# An antibody Fv against a Microscilla helicase

The binder covered a mostly helical surface of a Microscilla helicase: a loop near the start of the sequence, the helix following it, and two helical patches further along. The target sequence may represent just one domain of the protein.

Target: MQSGGAIPVGAAWKQSFEALKAFNEEHGHFRLSKKQPRQKGLSHWVDHQRACFKKGILSTVKINLLNSIGFVWNPPKIKKTN

Starting Fv: VH: EVQLVESGGGLVQPGGSLRLSCAASGFDFIFYAIHWVRQAPGKGLEWVGWIYTLWNTTDYADSVKGRFTISADTSKNTAYLQMNSLRAEDTAVYYCAREDDGLDYWGQGTLVTVSS VL: DIQMTQSPSSLSASVGDRVTITCRASQDIIIYLAWYQQKPGKAPKLLIYSASHLQSGVPSRFSGSGSGTDFTLTISSLQPEDFATYYCQQSSDELLTFGQGTKVEIK

Co-folded model of the target and the binder:
């Protein structure tokens, strides 16, 4: 099997990115729930990527990778009714 | 500011054990792999192993598998290297380093000497 | 295991010289290669990641190139503060392997 091309990021970041990519392929969106145990860690990781992007410290390579899967940087807020 | 501080080095006899600590500050280390890298006196760099606590992932160099264990305490933002069955060839300065795009922040290192 | 071989083991050069250090991997590592600088008594410092990407805060006289098995670190105009040992490091198989180092001495 040929490799899927160069991914110039470290193994840890790649592991989380592939998990997010798989989530999006399965669900069709990036709206992870912190209330679901298997999504909680990935949801926090996504928040971290958005925070780094806002601060201007997320590398261009990582920005391009997230954009390549259609990642949403400023998701619309979902109103909550009590 | 991002900092990593190693501690716990010292003199130990062959066959002994030692636990090193890597205290992280200035970042939430669960989002970054923490690596241990050692350097024997006058020698090059040798990777020891890593931990990525977000996914509970660890791995080790063949030279230390079965003898060394990497763990973390997320409440203390601290990683550990438990070294057992120490040998003379484990004598080195031990660094911990954060992985982002490469190993971008390193501690100052802690010396482990394994000698009779 | 993937072996990383640096060349040369040491070199001497004058301030202003172009310095080239090579690193060869025993297997195809695509672009999963980093370069580090280490001065005596200090921790290593990341210079280049992913073969060619300059780390923030590193002077632009440093550059990296290559892919596959052959990689190069270039210092376009050597400065006195560039006296150090340089290491390449691969991460393609989720295990890290360092080259043996190249010592750069300034005449």
């Amino acid at each position: 099997m040929q490799s899927g091309g160069a991914i110039p990021v470290g193994a840890a970041w790649k592991q989380s990115f592939e998990a997010l990519k798989a989530f999006n392929e399965e669900h069709g969106h990036f709206r992870l729930s912190k209330k679901q145990p298997r999504q909680k860690g990935l949801s926090h990781w996504v928040d971290h990527q958005r925070a780094c992007f806002k601060k201007g410290i997320l590398s261009t390579v990582k920005i391009n990778l997230l954009n390549s899967i259609g990642f949403v940087w400023n998701p619309p807020k979902i109103k909550k009714t009590n | 500011e991002v900092q990593l501080v190693e501690s716990g080095g010292g003199l130990v006899q062959p066959g002994g054990s030692l636990r090193l600590s890597c205290a992280a500050s200035g970042f939430d280390f669960i989002f970054y792999a923490i690596h241990w890298v050692r350097q024997a006196p006058g020698k090059g760099l040798e990777w020891v192993g890593w931990i990525y606590t977000l996914w509970n992932t660890t791995d080790y160099a063949d030279s230390v598998k079965g003898r060394f264990t990497i763990s973390a305490d997320t409440s203390k933002n601290t990683a550990y290297l438990q070294m057992n069955s120490l040998r003379a060839e484990d004598t080195a300065v031990y660094y911990c380093a954060r992985e982002d795009d490469g190993l971008d922040y390193w501690g100052q290192g802690t010396l482990v000497t394994v000698s009779s | 295991d993937i072996q990383m071989t640096q060349s040369p083991s040491s070199l001497s050069a004058s301030v202003g010289d172009r310095v080239t250090i090579t690193c060869r991997a025993s297997q195809d590592i695509i672009i999963y290669l980093a370069w580090y600088q280490q001065k005596p008594g200090k921790a290593p410092k990341l210079l280049i990641y992913s073969a060619s990407h300059l780390q923030s805060g590193v002077p632009s006289r440093f550059s990296g190139s290559g892919s596959g098995t052959d990689f190069t670190l270039t210092i376009s105009s050597l400065q006195p503060e560039d006296f150090a040992t340089y290491y390449c490091q691969q991460s393609s198989d989720e295990l890290l392997t360092f080259g043996q180092g190249t010592k750069v001495e300034i005449k």

Numbering runs sequentially along each chain. Binder residues are marked VH or VL, and unmarked residues belong to the target. Each candidate was built on the incumbent, the best design so far, and compared with it. All structures and effects came from computational prediction, and none was measured.

## The light chain and the target's N-terminal loop

VH Tyr32Phe / VL Ile30Gly / VL Tyr32Glu was predicted to be harmless, and the incumbent stayed. VH Phe32 still lay against the target's His48 but lost the hydrogen bond, while VL Gly30 gave up Ala6. VL Glu32 traded a hydrogen bond to the Ile7 backbone for a salt bridge with Lys14, so gains and losses may have cancelled.

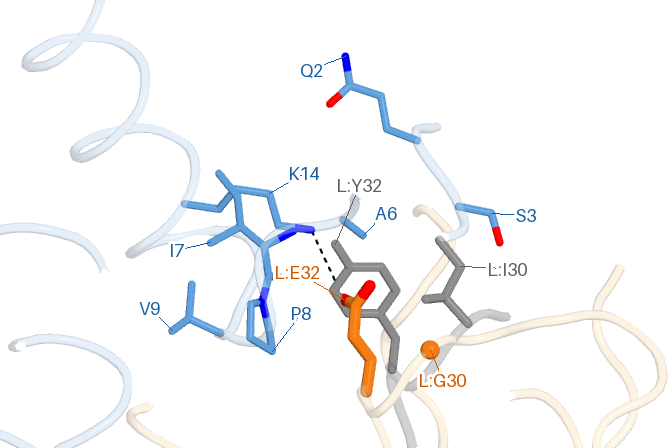
VL Tyr32Glu and Ile30Gly near target Ala6, Ile7, Pro8 and Lys14, with old side chains gray, new ones orange and target residues blue. Only one of the repeated predictions is pictured each time, with dashes for its possible hydrogen bonds; the discussion ignores those that don't recur across predictions.

With VL Ile30Tyr / VL Ser52Val / VL Glu94Ser, the modelled interaction got stronger, and this became the incumbent. The contacts offered little explanation. VL Tyr30 only grazed Ala6 and Pro8, where isoleucine had rested on Ala6. VL Ser94 lost the glutamate's contact with Ala11, and VL position 52 made no lasting contact either way.

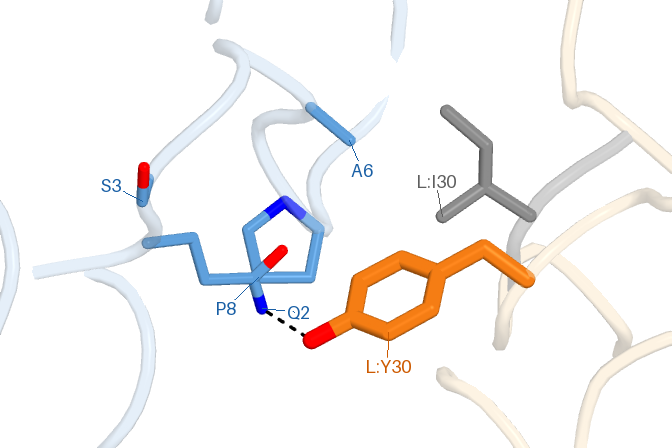
VL Ile30Tyr beside target Ala6 and Pro8.

## The central helices and their margins

VH Leu54Phe was predicted to weaken binding sharply. The CDR-H2 leucine had nestled against Gly41 and Trp45, and with phenylalanine the complex had no reliable placement. The space beside that glycine probably suited a branched aliphatic group better than a larger, rigid ring.

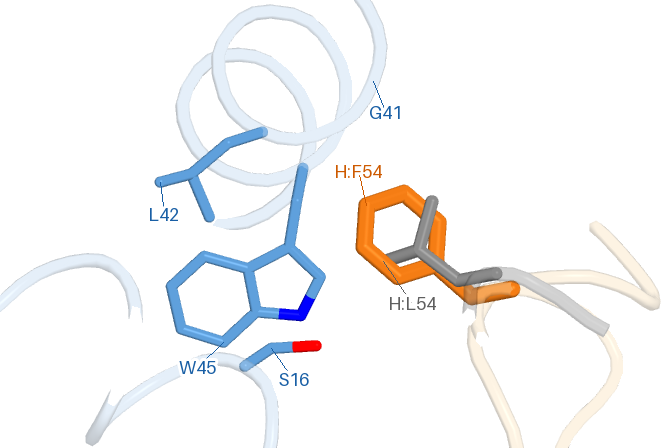
VH Leu54Phe among target Gly41, Leu42 and Trp45.

VH Glu99Tyr left predicted binding essentially unchanged and was not kept. The glutamate had only skimmed Gly10 and Ala11, and settling a ring against Gly10 brought no evident benefit.

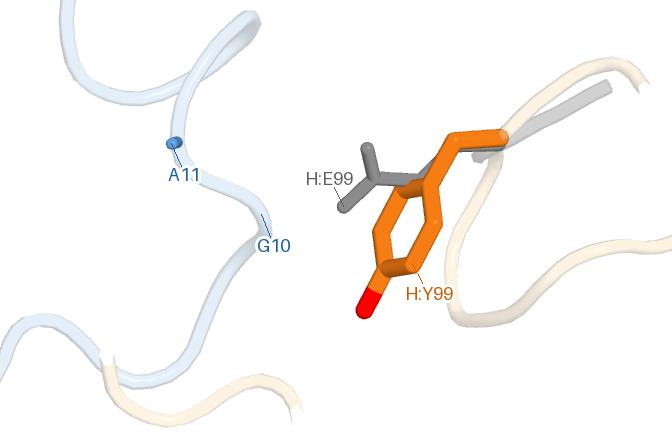
VH Glu99Tyr next to target Gly10 and Ala11.

VH Trp55His / VL Tyr32Trp was expected to hurt. VL Trp32 reproduced the tyrosine's contacts along Ala6, Ile7 and Pro8. VH His55 retained the Ser16 hydrogen bond and the Gln15 contact, but no longer covered Ser16 and Ala19. That reduced coverage was the likelier cause, though the mutations were not separated.

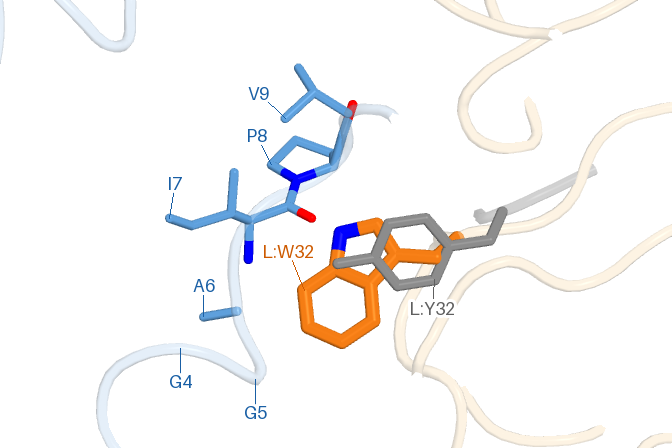
VL Tyr32Trp along target Ala6, Ile7 and Pro8.

After VH Tyr32Arg / VH Tyr52Glu / VH Leu54Glu, the modelled interaction got much weaker, with no dependable arrangement of the complex. VH Tyr32 had hydrogen-bonded to His48, VH Tyr52 had engaged Ala12, Gln15 and Ser16, and VH Leu54 had met Gly41 and Trp45. Burying charges against this largely uncharged surface was probably costly.

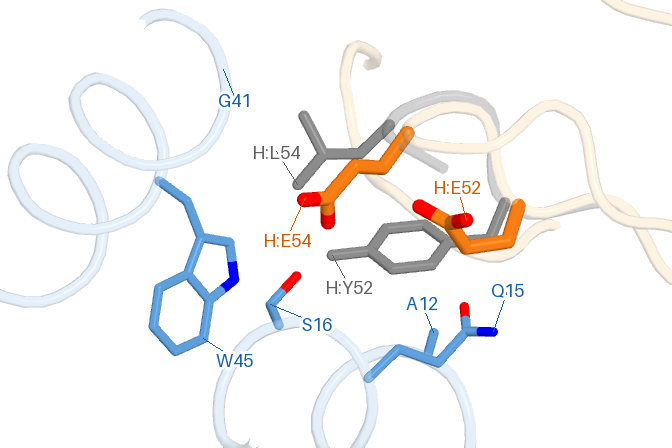
VH Tyr52Glu and Leu54Glu, overlaid on the incumbent's pose, near target Ala12, Ser16, Gly41 and Trp45.

## CDR-L1 and the region around Lys62

VL Tyr30Asn / VL Tyr49Ser made no real difference to the prediction and was set aside. VL Asn30 leaned on Ala6, which the tyrosine had only brushed, while the framework serine lost a faint contact with Ser59. Neither ring seemed essential.

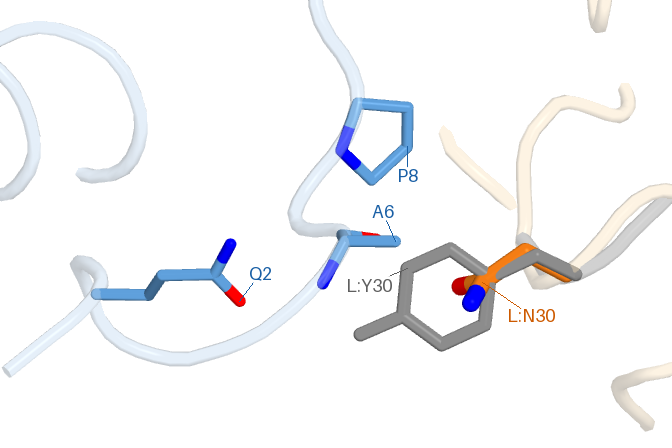
VL Tyr30Asn near target Gln2, Ala6 and Pro8.

VH Asp100Glu / VL Tyr32Thr was predicted to strengthen binding and became the incumbent. The longer VH Glu100 kept the salt bridge to Lys62 and added a hydrogen bond through its own backbone. VL Thr32 released Ala6 and Ile7, touching only Pro8. Meanwhile VL Tyr30 settled onto Pro8, and VH Tyr52 exchanged its Gln15 contact for a hydrogen bond to Trp45. Neither mutation could be credited alone.

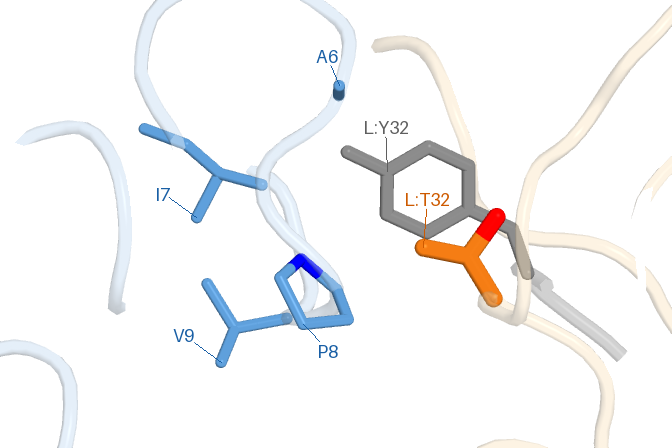
VL Tyr32Thr beside target Ala6, Ile7 and Pro8.

VH Trp55Thr / VL Tyr30Asp / VL Thr32Tyr was predicted to be very harmful. VH Thr55 hydrogen-bonded to Gln15 but abandoned Ser16, Ala19 and Leu42, and VL Asp30 left Gln2 and Pro8. Hydrogen bonds from the restored VL Tyr32 to the Ile7 backbone and Lys14 did not compensate. As with histidine earlier, a smaller residue at VH position 55 may have left too much helix uncovered.

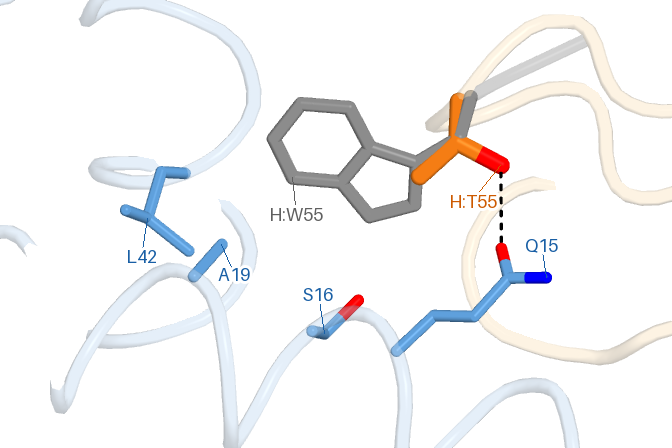
VH Trp55Thr facing target Gln15, Ser16, Ala19 and Leu42.

For VH Tyr32Phe / VH Asp101Tyr / VL Ile31Val, the model predicted much weaker binding. VH Tyr101 reached the backbone at Ile57 and Ser59, but the salt bridges to Lys62 from both VH positions 100 and 101 disappeared. VH Phe32 scarcely met His48, and VL Val31 stayed on Pro8. Since an earlier candidate had tolerated VH Tyr32Phe, losing the aspartate was the stronger suspect.

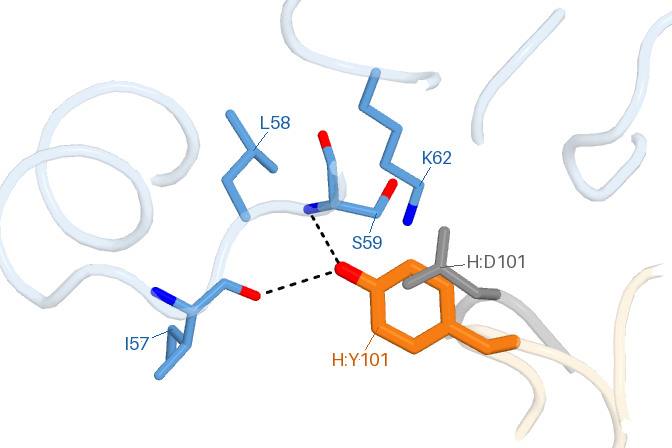
VH Asp101Tyr near target Ile57, Ser59 and Lys62.

## CDR-H1 and the Trp45 helix

VH Phe31Gly / VL Asp93Val / VL Ser94Ile was expected to hurt badly, and no convincing binding geometry emerged. The VL residues had made only glancing contact with Ala11, whereas VH Phe31 had sat against His44, Trp45 and His48. Removing a ring from that aromatic cluster plausibly did most of the damage.

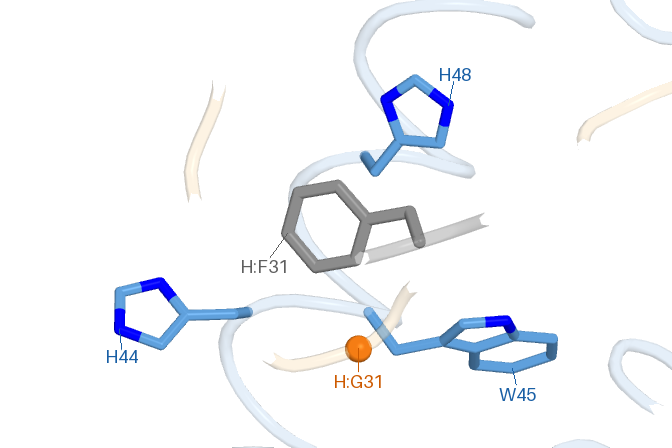
VH Phe31Gly opposite target His44, Trp45 and His48.

The modelled interaction also got far weaker with VH Phe31Leu / VH Trp50Val / VL His53Ser, and the binder's position again became uncertain. Leucine offered the aromatic cluster no flat face, and valine was probably too short to cover Ala11 and Ala12 as VH Trp50 had. VL His53 had been marginal, near Val61. The individual costs remained unresolved.

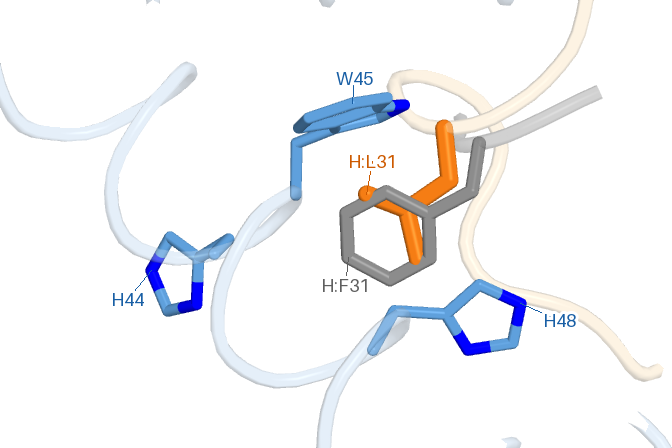
VH Phe31Leu against target His44, Trp45 and His48.

## CDR-H3 and the second CDR loops

VH Asp101Gly / VL Thr32Asn was predicted to weaken binding severely, leaving no trustworthy model of the complex. VH Asp101 had hydrogen-bonded to Ser59 and formed a salt bridge with Lys62, while VL Thr32 had touched Pro8. The result again suggested that the carboxylate mattered, though glycine could also have loosened CDR-H3.

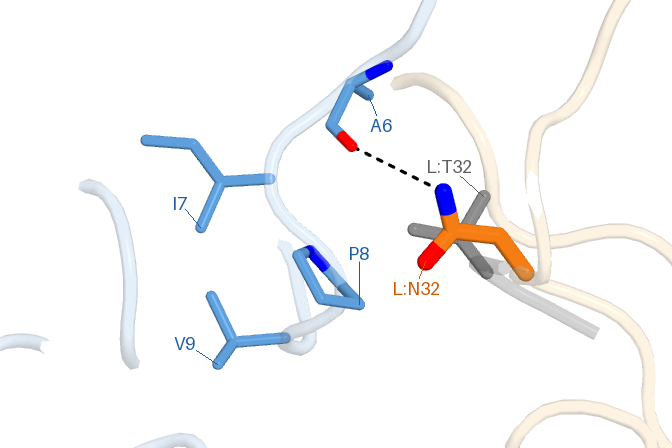
VL Thr32Asn beside target Ile7 and Pro8.

VH Tyr52Leu / VL His53Lys was expected to be strongly harmful. VH Leu52 stayed against Ala12 but, lacking a hydroxyl, lost the hydrogen bonds to Ser16 and Trp45. VL Lys53 found no stable partner, and its charge may have been unwelcome near the patch bearing Lys62.

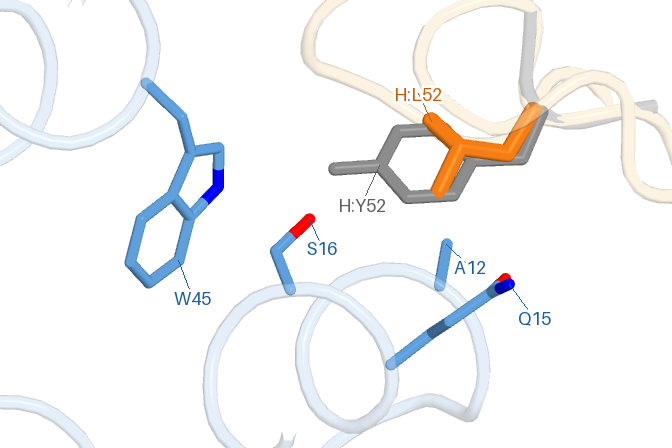
VH Tyr52Leu among target Ala12, Ser16 and Trp45.

VH Glu100Asn was predicted to be helpful and became the incumbent. A hydrogen bond to Lys62 replaced the glutamate's salt bridge and backbone hydrogen bond, so the contacts alone did not explain the gain. With VH Asp101 already pairing with that lysine, a neutral amide may have avoided crowding negative charges together.

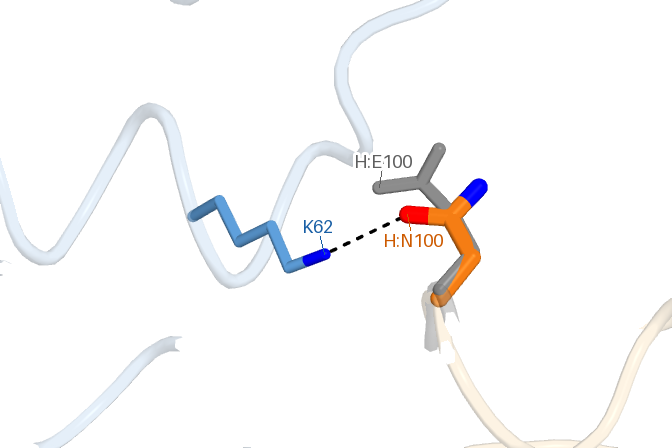
VH Glu100Asn beside target Lys62.

VL His53Tyr was predicted to be harmless but was not carried forward. The tyrosine rested on Val61, which the histidine had barely reached, yet the fuller contact brought no clear advantage.

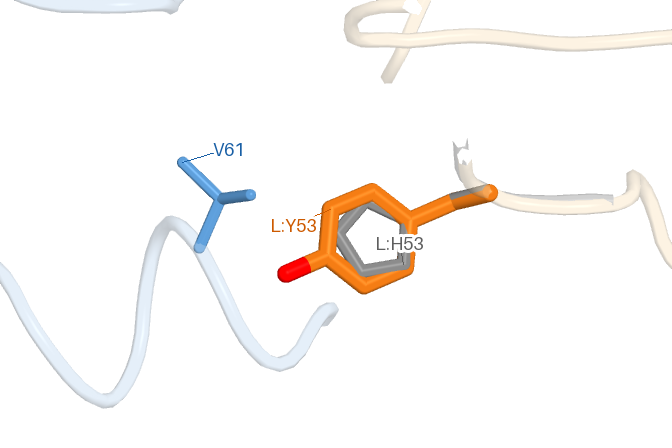
VL His53Tyr next to target Val61.

With VH Trp50Tyr / VH Tyr52Leu, the modelled interaction got weaker. VH Tyr50 lost Ala12 and only skimmed Ala11, while VH Leu52 again gave up the Ser16 hydrogen bond. Both losses could have contributed, as alanine's small side chain leaves a flat helix face that suits broad rings.

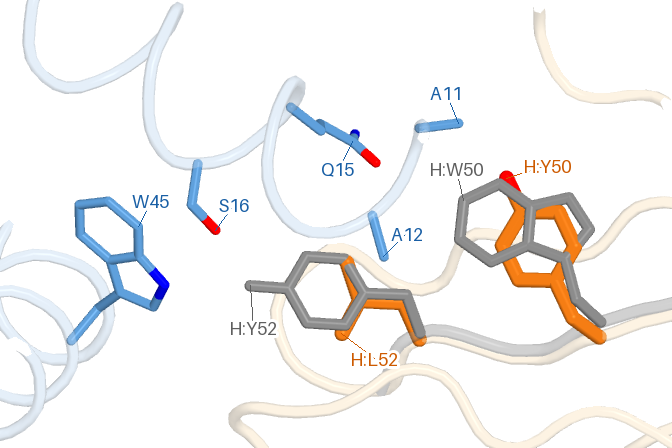
VH Trp50Tyr and Tyr52Leu near target Ala11, Ala12 and Ser16.

VH Asn56Gly was expected neither to help nor to hurt, and the incumbent stayed. Neither residue made sustained contact with the target.

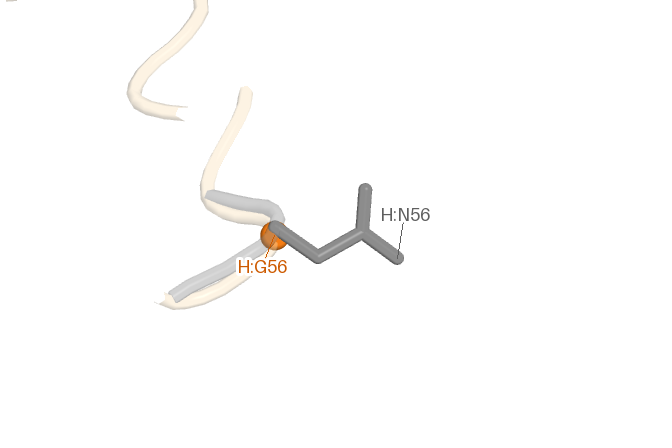
VH Asn56Gly, with no target residue close enough to draw.

## What this surface favored

The best design carried VH Asp100Asn and VL Ile30Tyr / Tyr32Thr / Ser52Val / Glu94Ser. It was predicted to bind far more strongly than the starting Fv, with moderate confidence in the modelled interface.

Best design: VH: EVQLVESGGGLVQPGGSLRLSCAASGFDFIFYAIHWVRQAPGKGLEWVGWIYTLWNTTDYADSVKGRFTISADTSKNTAYLQMNSLRAEDTAVYYCARENDGLDYWGQGTLVTVSS VL: DIQMTQSPSSLSASVGDRVTITCRASQDIYITLAWYQQKPGKAPKLLIYSAVHLQSGVPSRFSGSGSGTDFTLTISSLQPEDFATYYCQQSSDSLLTFGQGTKVEIK

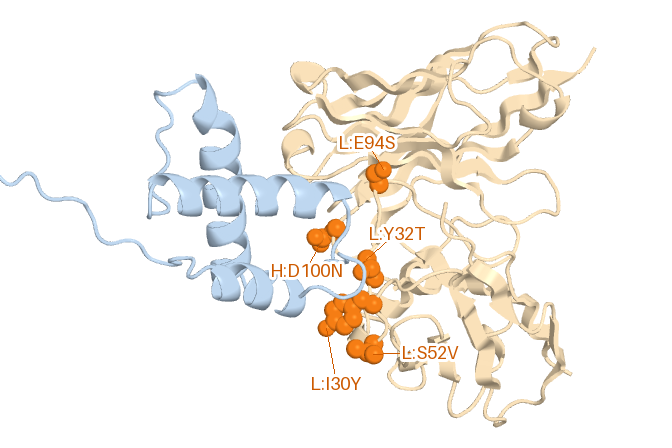
The final complex, with the target pale blue, the binder pale orange and side chains that differ from the start as orange spheres.

The predictions favored a heavy-chain core of aromatic and nonpolar side chains. VH Phe31 met the His44, Trp45 and His48 cluster, VH Trp50 covered Ala11 and Ala12, and VH Trp55 spanned Gln15, Ser16, Ala19 and Leu42. VH Tyr52 supplied a ring and a hydroxyl for Ser16, while VH Leu54 fitted beside Gly41 and Trp45. Most of these preferences were inferred from combined mutations.

At Lys62, the favored pairing was an acidic VH Asp101 beside a neutral, polar VH Asn100. The light chain was more permissive, ending with VL Tyr30, Ile31 and Thr32 gathered around Pro8, and added contact with Gly10 or Val61 brought no predicted gain. The predictions argued against shrinking the core aromatics, putting a ring at VH position 54, burying charges against the central helices, or removing the carboxylate at VH position 101.